# A nanobody against the ParE toxin, one side chain at a time

An arginine projects from a helix of ParE, the toxin of a Bacteroidota parDE type II toxin-antitoxin system. It offers a partner both a positively charged tip and a long hydrocarbon stem. The binder that meets it here is a nanobody of 116 residues.

Target sequence: MKSYKIKIKDEALVDILNITDWYNERVPNLGLKFQKNTRLQINTLKHNAYSFAIRYKDVRCTLVKKFPFLIHYIIDEDNKVVNVYAIIHTSRNPKIWERKTKK

Starting nanobody: EVQLVESGGGLVQAGGSLRLSCAASGSISSFDAMGWYRQAPGKQRVVVASIIGDDIIYYSNSVKGRFTISRDNAKNTVYLQMNSLKPEDTAVYYCWLDDVDGGDYWGQGTQVTVSS

Predicted complex (target, then binder):
């Protein structure tokens, strides 16, 4: 079974924190449930990163369970690293997705 | 099973500082969240700050710029440096750990009282 290291890029960290704030402002502590489900889903990518189809360019997406957000990531096979670079609401315009994935 | 032991609470004047410590027993994954909740009298327990590894650090808006969370992985300990304390920070502060496999663990709580 292949195992990958996880690297969460700065933009994805900002996404996580902004979404956390948004939920916590509306329902006490709900943003921490979002963070937990996001962490759990990202952690599965250590072993199942190829299980999700490429959606655009070389980017794959997986759903944060119970929340309407997709984790956008790229597999760096040469270094055995999964790079998470965005967390984006499922209803957002795909062009926003492509813009967030620029080098 | 994880056990959490808090220390560092107490009585302090407004504008003062306190440092809370929480030591965790057992194994802690670098992907586990640790942090602090607080509960003021008559209020529900709410998150103050959390940290995952060195990278994912969250602060509630009421404490941003005044509180700093940090983690010593060698000692399995999380710290909350609380500066510029206000009377509205008065609460029981609970250490919290959220294990990557879904378990929540809580400390016993430590009282922080900020007087004017």
């Amino acid at each position: 079974m292949k195992s990958y290291k996880i690297k969460i890029k700065d933009e994805a960290l900002v996404d996580i924190l902004n979404i956390t704030d948004w939920y916590n402002e509306r329902v006490p502590n709900l943003g921490l449930k979002f963070q937990k489900n996001t962490r759990l889903q990202i952690n599965t990518l250590k072993h199942n990163a190829y299980s999700f189809a490429i959606r655009y360019k070389d980017v794959r997406c997986t759903l944060v369970k119970k929340f309407p957000f997709l984790i956008h990531y790229i597999i760096d096979e040469d270094n055995k690293v999964v790079n998470v670079y965005a967390i984006i609401h499922t209803s957002r315009n795909p062009k926003i997705w492509e813009r967030k994935t620029k080098k | 099973e994880v056990q959490l032991v808090e220390s560092g609470g107490g009585l302090v004047q407004a504008g003062g500082s306190l440092r809370l410590s929480c030591a965790a027993s057992g194994s802690i994954s670098s992907f586990d969240a640790m942090g602090w909740y607080r509960q003021a009298p008559g209020k529900q327990r709410v998150v103050v700050a959390s940290i995952i590894g060195d990278d994912i650090i969250y602060y509630s808006n009421s404490v941003k710029g005044r509180f700093t969370i940090s983690r010593d992985n060698a000692k399995n300990t999380v710290y909350l440096q609380m500066n510029s304390l206000k009377p509205e920070d008065t609460a029981v502060y609970y250490c919290w750990l959220d294990d990557v496999d879904g378990g929540d663990y809580w400390g016993q709580g430590t009282q922080v009282t900020v007087s004017s």

Residues are numbered sequentially along each chain, not by an antibody scheme. All structures and outcomes are computed predictions, untested by experiment.

At the start, this arginine, Arg39, lies against the binder's Phe31 and Ile52 and forms a salt bridge with its Asp98. Each mutant carries one swap in the binder and is compared with the reference, the best design so far.

## Asparagine in place of Asp32

Predicted affinity decreases with asparagine in place of Asp32. The aspartate, in CDR1, has no steady target contact in the starting design, and asparagine only grazes the target's Arg39. Losing a negative charge near that arginine may be the cost.

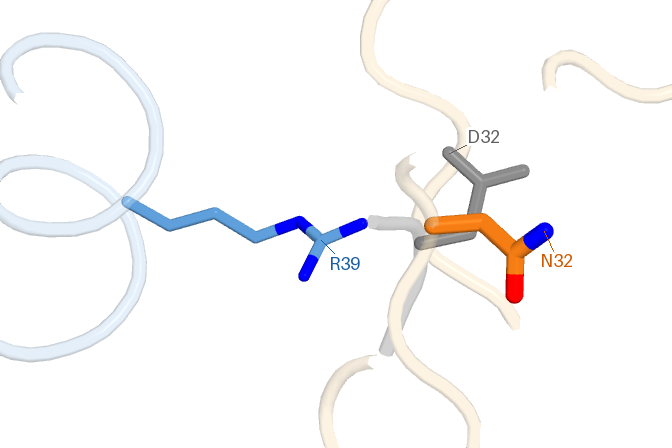
Asparagine (orange) in place of Asp32 (gray), with the target's Arg39 (blue). In every panel, a dashed line is a polar contact in that particular model; the text follows the consensus of the predictions, so the two can differ.

## Phenylalanine in place of Gly53

The mutant with phenylalanine in place of Gly53 is predicted to bind better. Glycine makes no steady contact from this CDR2 position, whereas the ring rests against the target's Ile8, Arg39 and Ile42, plausibly burying nonpolar surface.

Nearby, the binder's Asp32 gains a salt bridge to ParE's Arg39, its Ala33 meets the same arginine, and its Ile52 reaches ParE's Gln35. The binder's Phe31 lets go of the target's Arg39 and Asn43. This mutant becomes the reference.

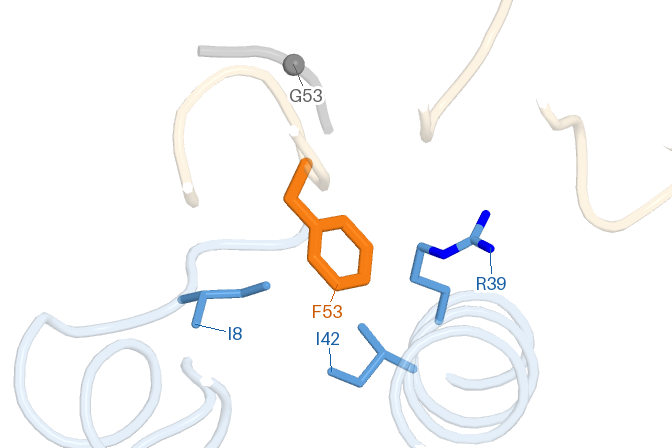
Phenylalanine in place of Gly53, with the target's Ile8, Arg39 and Ile42.

## Threonine in place of Asp99

With threonine in place of Asp99, the binder is expected to rank above the reference. The CDR3 aspartate has no steady partner, and threonine merely brushes the target's Arg39. The benefit may be indirect, since the binder's Asp32 gains a hydrogen bond to the target's Asn43. The reference now carries both Phe53 and Thr99.

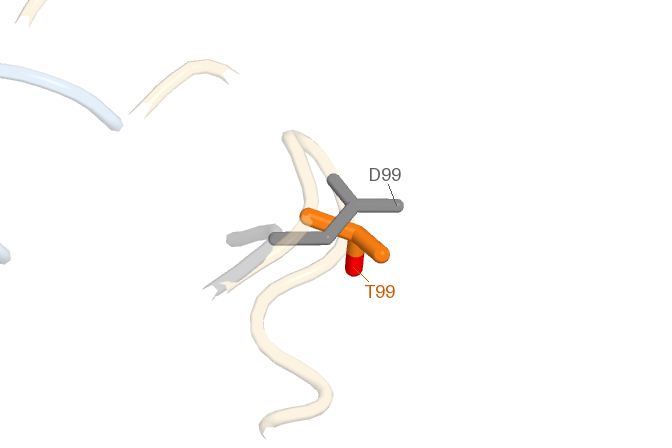
Threonine in place of Asp99, with no target residue near enough to draw.

## Valine in place of Gly102

Once valine stands in place of Gly102, modelled binding weakens. The glycine backbone in CDR3 hydrogen-bonds to the target's Lys36, while valine makes no lasting contact. The binder's Asp32 and Ser50 also lose their respective hydrogen bonds to ParE's Asn43 and Gln35. A branched residue may disfavor a backbone shape that glycine adopts easily.

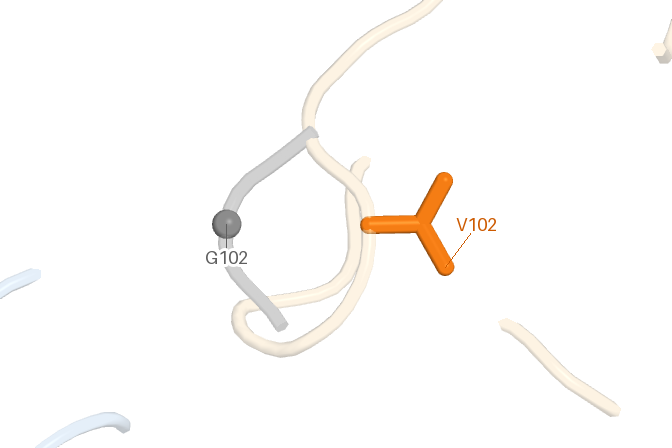
Valine in place of Gly102, with the old binder laid onto the new pose and no target residue near enough to draw.

## Valine in place of Tyr58

If the binder takes valine in place of Tyr58, its predicted engagement is severely impaired. This CDR2 tyrosine lies against the target's Thr20 and Asp21 and hydrogen-bonds to Asp21 and Asn24. Valine, short and without a hydroxyl, meets the target's Leu17 instead. The pose shifts, and the binder's Arg45 and Val47 lose their backbone hydrogen bonds to ParE's Asn29.

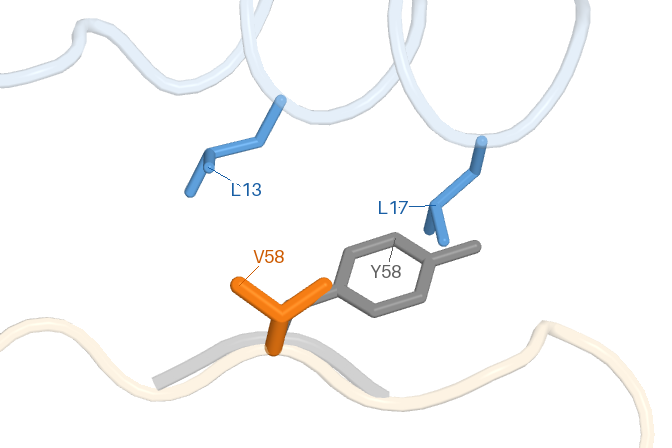
Valine in place of Tyr58, with the target's Leu13 and Leu17 and the old binder laid onto the new pose.

## Aspartate in place of Ala33

In computation, aspartate in place of Ala33 looks like a large downgrade. The CDR1 alanine sits against the target's Arg39, and the mutant cannot be placed reliably. Although an acid beside an arginine seems attractive, this spot may be too enclosed for a charged group.

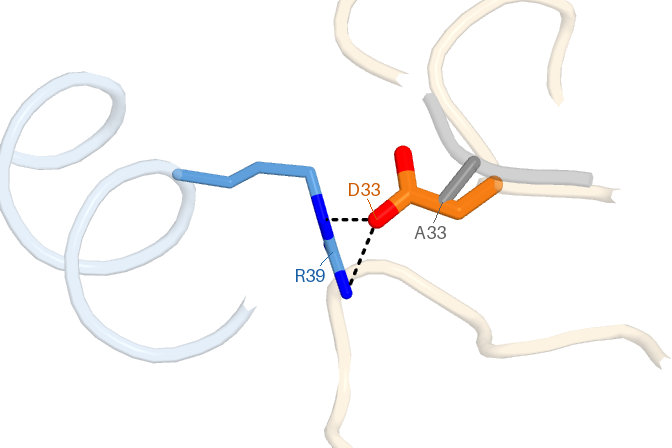
Aspartate in place of Ala33, with the target's Arg39.

## Proline in place of Ala33

Predicted affinity falls steeply with proline in place of Ala33. Alanine's contact with the target's Arg39 gives way to an uncertain pose. Proline restricts the backbone and removes its amide hydrogen, either of which could distort CDR1.

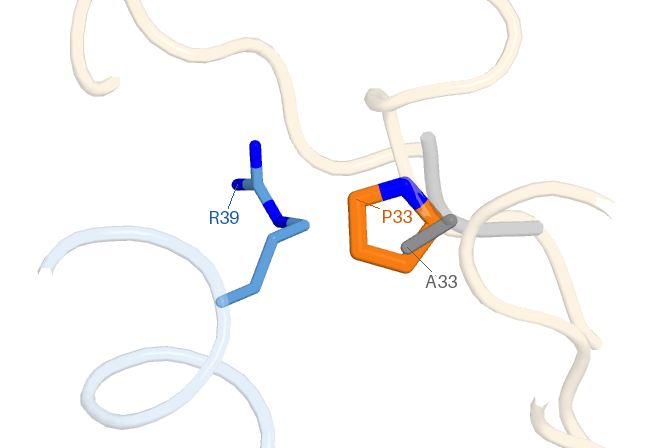
Proline in place of Ala33, with the target's Arg39.

## Glycine in place of Phe53

The mutant with glycine back in place of Phe53 is predicted to bind far worse. Of the ring's contacts with the target's Ile8, Arg39 and Ile42, only a faint touch on the arginine remains. The binder's Asp32 salt bridge and Ala33 contact also disappear, suggesting that the ring helps organize its neighbors.

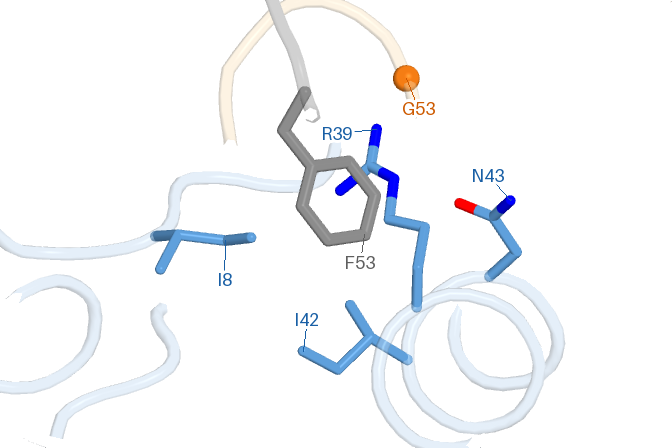
Glycine in place of Phe53, with the target's Ile8, Arg39, Ile42 and Asn43.

## Glutamine in place of Asp32

With glutamine in place of Asp32, the binder is expected to rank far below the reference. Glutamine keeps the hydrogen bond to the target's Asn43 but loses both the packing and the salt bridge with Arg39. As with asparagine, a neutral amide seems a poor substitute for the charge.

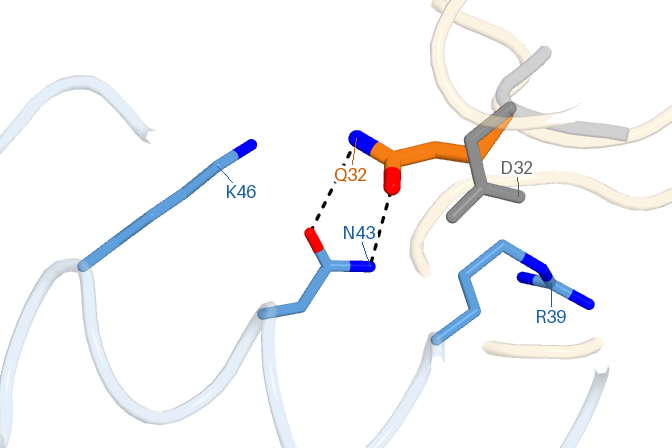
Glutamine in place of Asp32, with the target's Arg39, Asn43 and Lys46.

## Arginine in place of Phe53

Once arginine stands in place of Phe53, modelled binding becomes much weaker. The ring's packing is lost, and the new side chain only skims the target's Ile6 and Ile8. A positive charge probably suits neither this nonpolar patch nor the adjacent Arg39 of ParE.

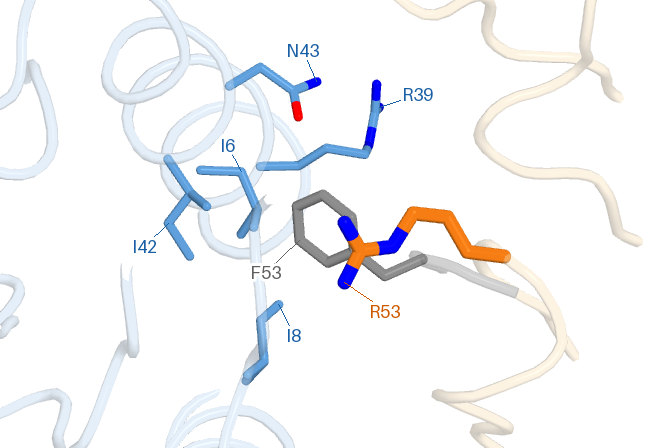
Arginine in place of Phe53, with the target's Ile6, Ile8, Arg39, Ile42 and Asn43.

## Leucine in place of Ile56

If the binder takes leucine in place of Ile56, its predicted engagement is roughly preserved. From CDR2, both isomers contact the target's Leu13, Ile16 and Leu17, although leucine misses Ile8 and the binder's Phe53 parts from ParE's Ile42. With no clear gain, the reference keeps isoleucine.

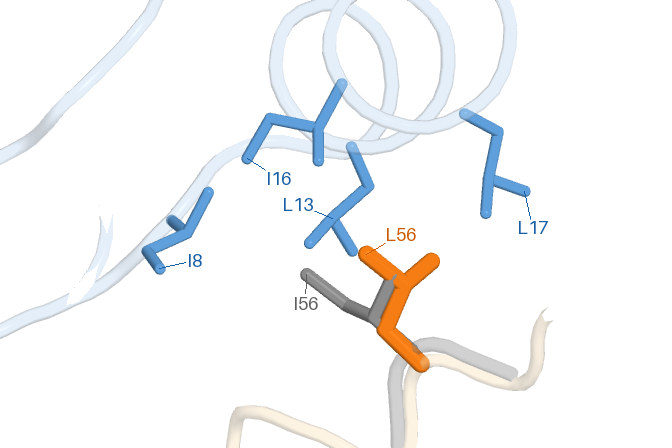
Leucine in place of Ile56, with the target's Ile8, Leu13, Ile16 and Leu17.

## Tyrosine in place of Asp32

In computation, tyrosine in place of Asp32 is a major setback. Aspartate engages the target's Arg39 and Asn43, whereas this mutant finds no dependable pose. The missing charge is again a likely cause, perhaps compounded by bulk.

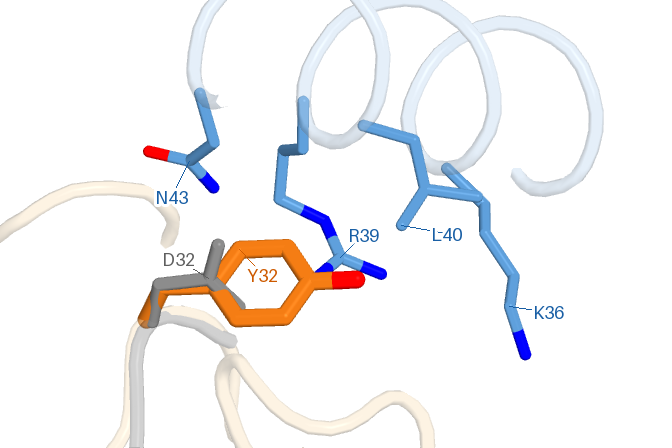
Tyrosine in place of Asp32, laid onto the earlier pose, with the target's Lys36, Arg39, Leu40 and Asn43.

## Aspartate in place of Ile52

Predicted affinity drops sharply with aspartate in place of Ile52. The CDR2 isoleucine nestles against the target's Gln35 and Arg39, and the mutant's placement is uncertain. These polar residues may be presenting their hydrocarbon stems here, which would favor a nonpolar partner.

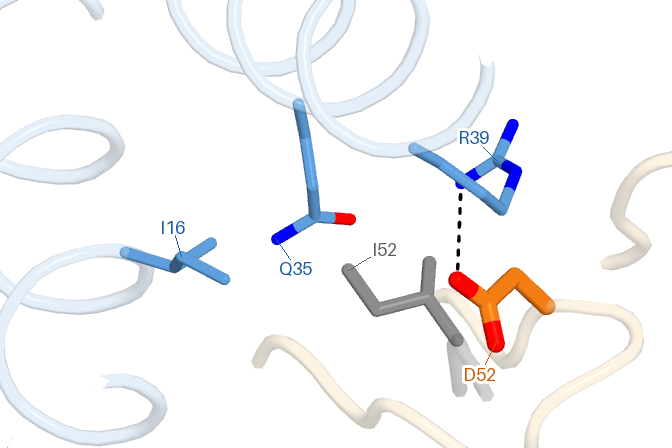
Aspartate in place of Ile52, with the target's Ile16, Gln35 and Arg39.

## Arginine in place of Tyr58

The mutant with arginine in place of Tyr58 is predicted to bind far worse. Arginine could in principle pair with the target's Asp21, yet no trustworthy pose emerges. Taken with valine, this suggests that the site favors tyrosine's combination of a flat ring and a hydroxyl.

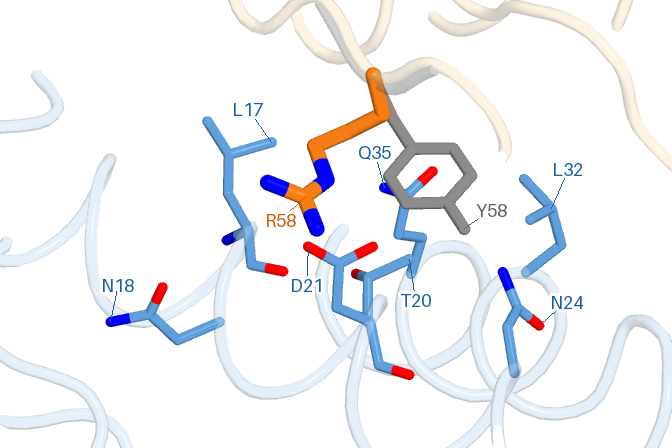
Arginine in place of Tyr58, laid onto the earlier pose, with target residues including Thr20, Asp21 and Asn24.

## Serine in place of Ala33

With serine in place of Ala33, the binder is expected to rank far beneath the reference. Alanine's packing gives way to glancing contact with the target's Gln35 and Arg39. The binder's Phe31 regains a backbone hydrogen bond to that arginine, but its Asp32 loses both salt bridge and hydrogen bond. One added hydroxyl appears enough to rearrange CDR1.

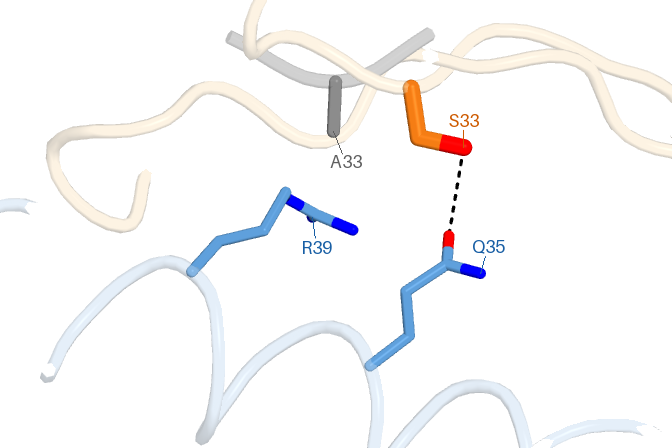
Serine in place of Ala33, with the target's Gln35 and Arg39.

## Methionine in place of Ile56

Once methionine stands in place of Ile56, modelled binding is much weaker. Like leucine, it keeps the target's Leu13, Ile16 and Leu17 and misses Ile8, so these contacts do not explain why it fares so differently. Its greater flexibility may contribute, as may the lost hydrogen bond from the binder's Ser50 to ParE's Gln35.

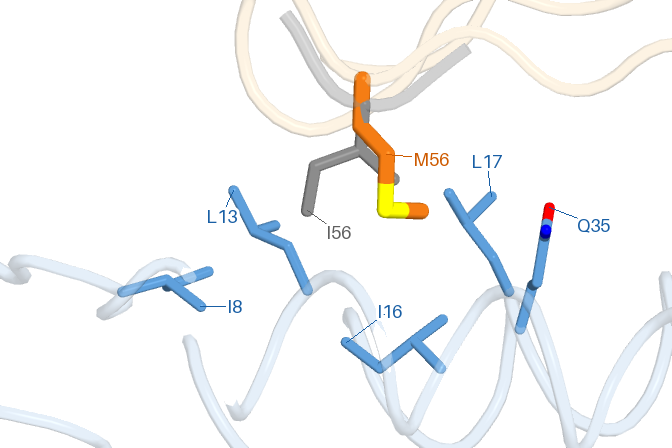
Methionine in place of Ile56, with the target's Ile8, Leu13, Ile16, Leu17 and Gln35.

## Histidine in place of Val100

If the binder takes histidine in place of Val100, its predicted engagement is greatly impaired. The CDR3 valine rests against the target's Asn43, while histidine makes only marginal contact with that residue and ParE's Leu40. The larger, more polar ring may fit poorly, though the contacts hardly account for so large a loss.

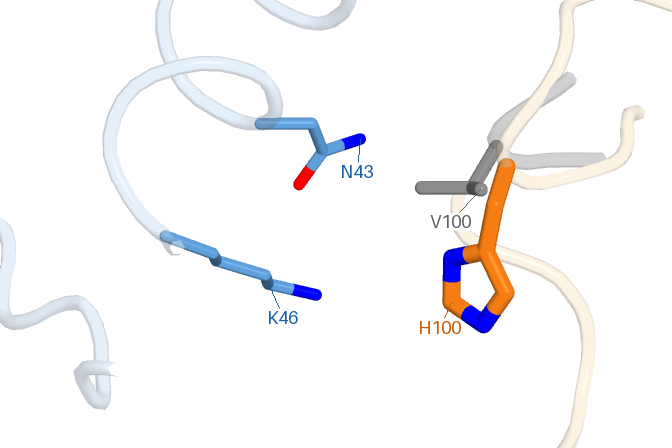
Histidine in place of Val100, with the target's Asn43 and Lys46.

## Leucine in place of Ala33

In computation, leucine in place of Ala33 looks like a downgrade. It contacts the target's Leu32 instead of Arg39, and the binder's Asp32 again loses its salt bridge and hydrogen bond. Leucine costs less than the smaller serine, so polarity probably matters here as well as size.

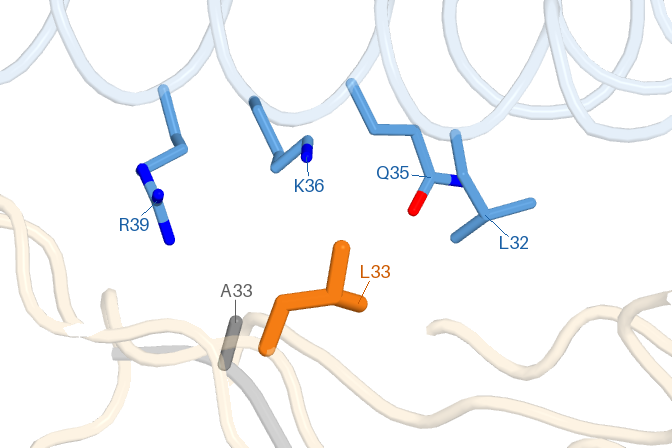
Leucine in place of Ala33, with the target's Leu32, Gln35, Lys36 and Arg39.

## What ParE asks of a binder

The best design carries phenylalanine in place of Gly53 and threonine in place of Asp99. It is predicted to bind far better than the start, with moderate confidence in the modelled interface.

Final nanobody: EVQLVESGGGLVQAGGSLRLSCAASGSISSFDAMGWYRQAPGKQRVVVASIIFDDIIYYSNSVKGRFTISRDNAKNTVYLQMNSLKPEDTAVYYCWLDTVDGGDYWGQGTQVTVSS

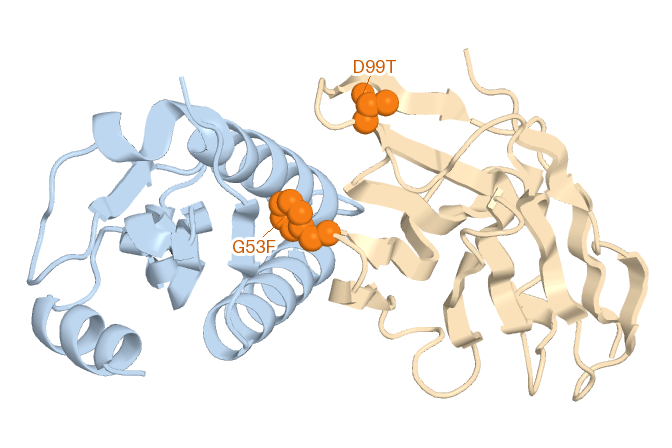
The whole final complex, with the target pale blue, the binder pale orange and its Phe53 and Thr99 side chains as orange spheres.

The predictions favor a binder that meets both the charge and the stem of the target's Arg39. The binder's Asp32 and Asp98 supply the salt bridges, while its small Ala33, aliphatic Ile52 and aromatic Phe53 supply the packing. Acid is not favored everywhere nearby, since threonine does better than aspartate at binder position 99.

Further out, the models favor isoleucine or leucine at binder position 56, against ParE's Leu13, Ile16 and Leu17, and tyrosine at 58, bonded to ParE's Asp21 and Asn24. In CDR3 they favor keeping the compact Val100 and the flexible Gly102. They disfavor a neutral residue at binder position 32, charge at 33, 52, 53 or 58, methionine at 56, and every tested departure from alanine at 33.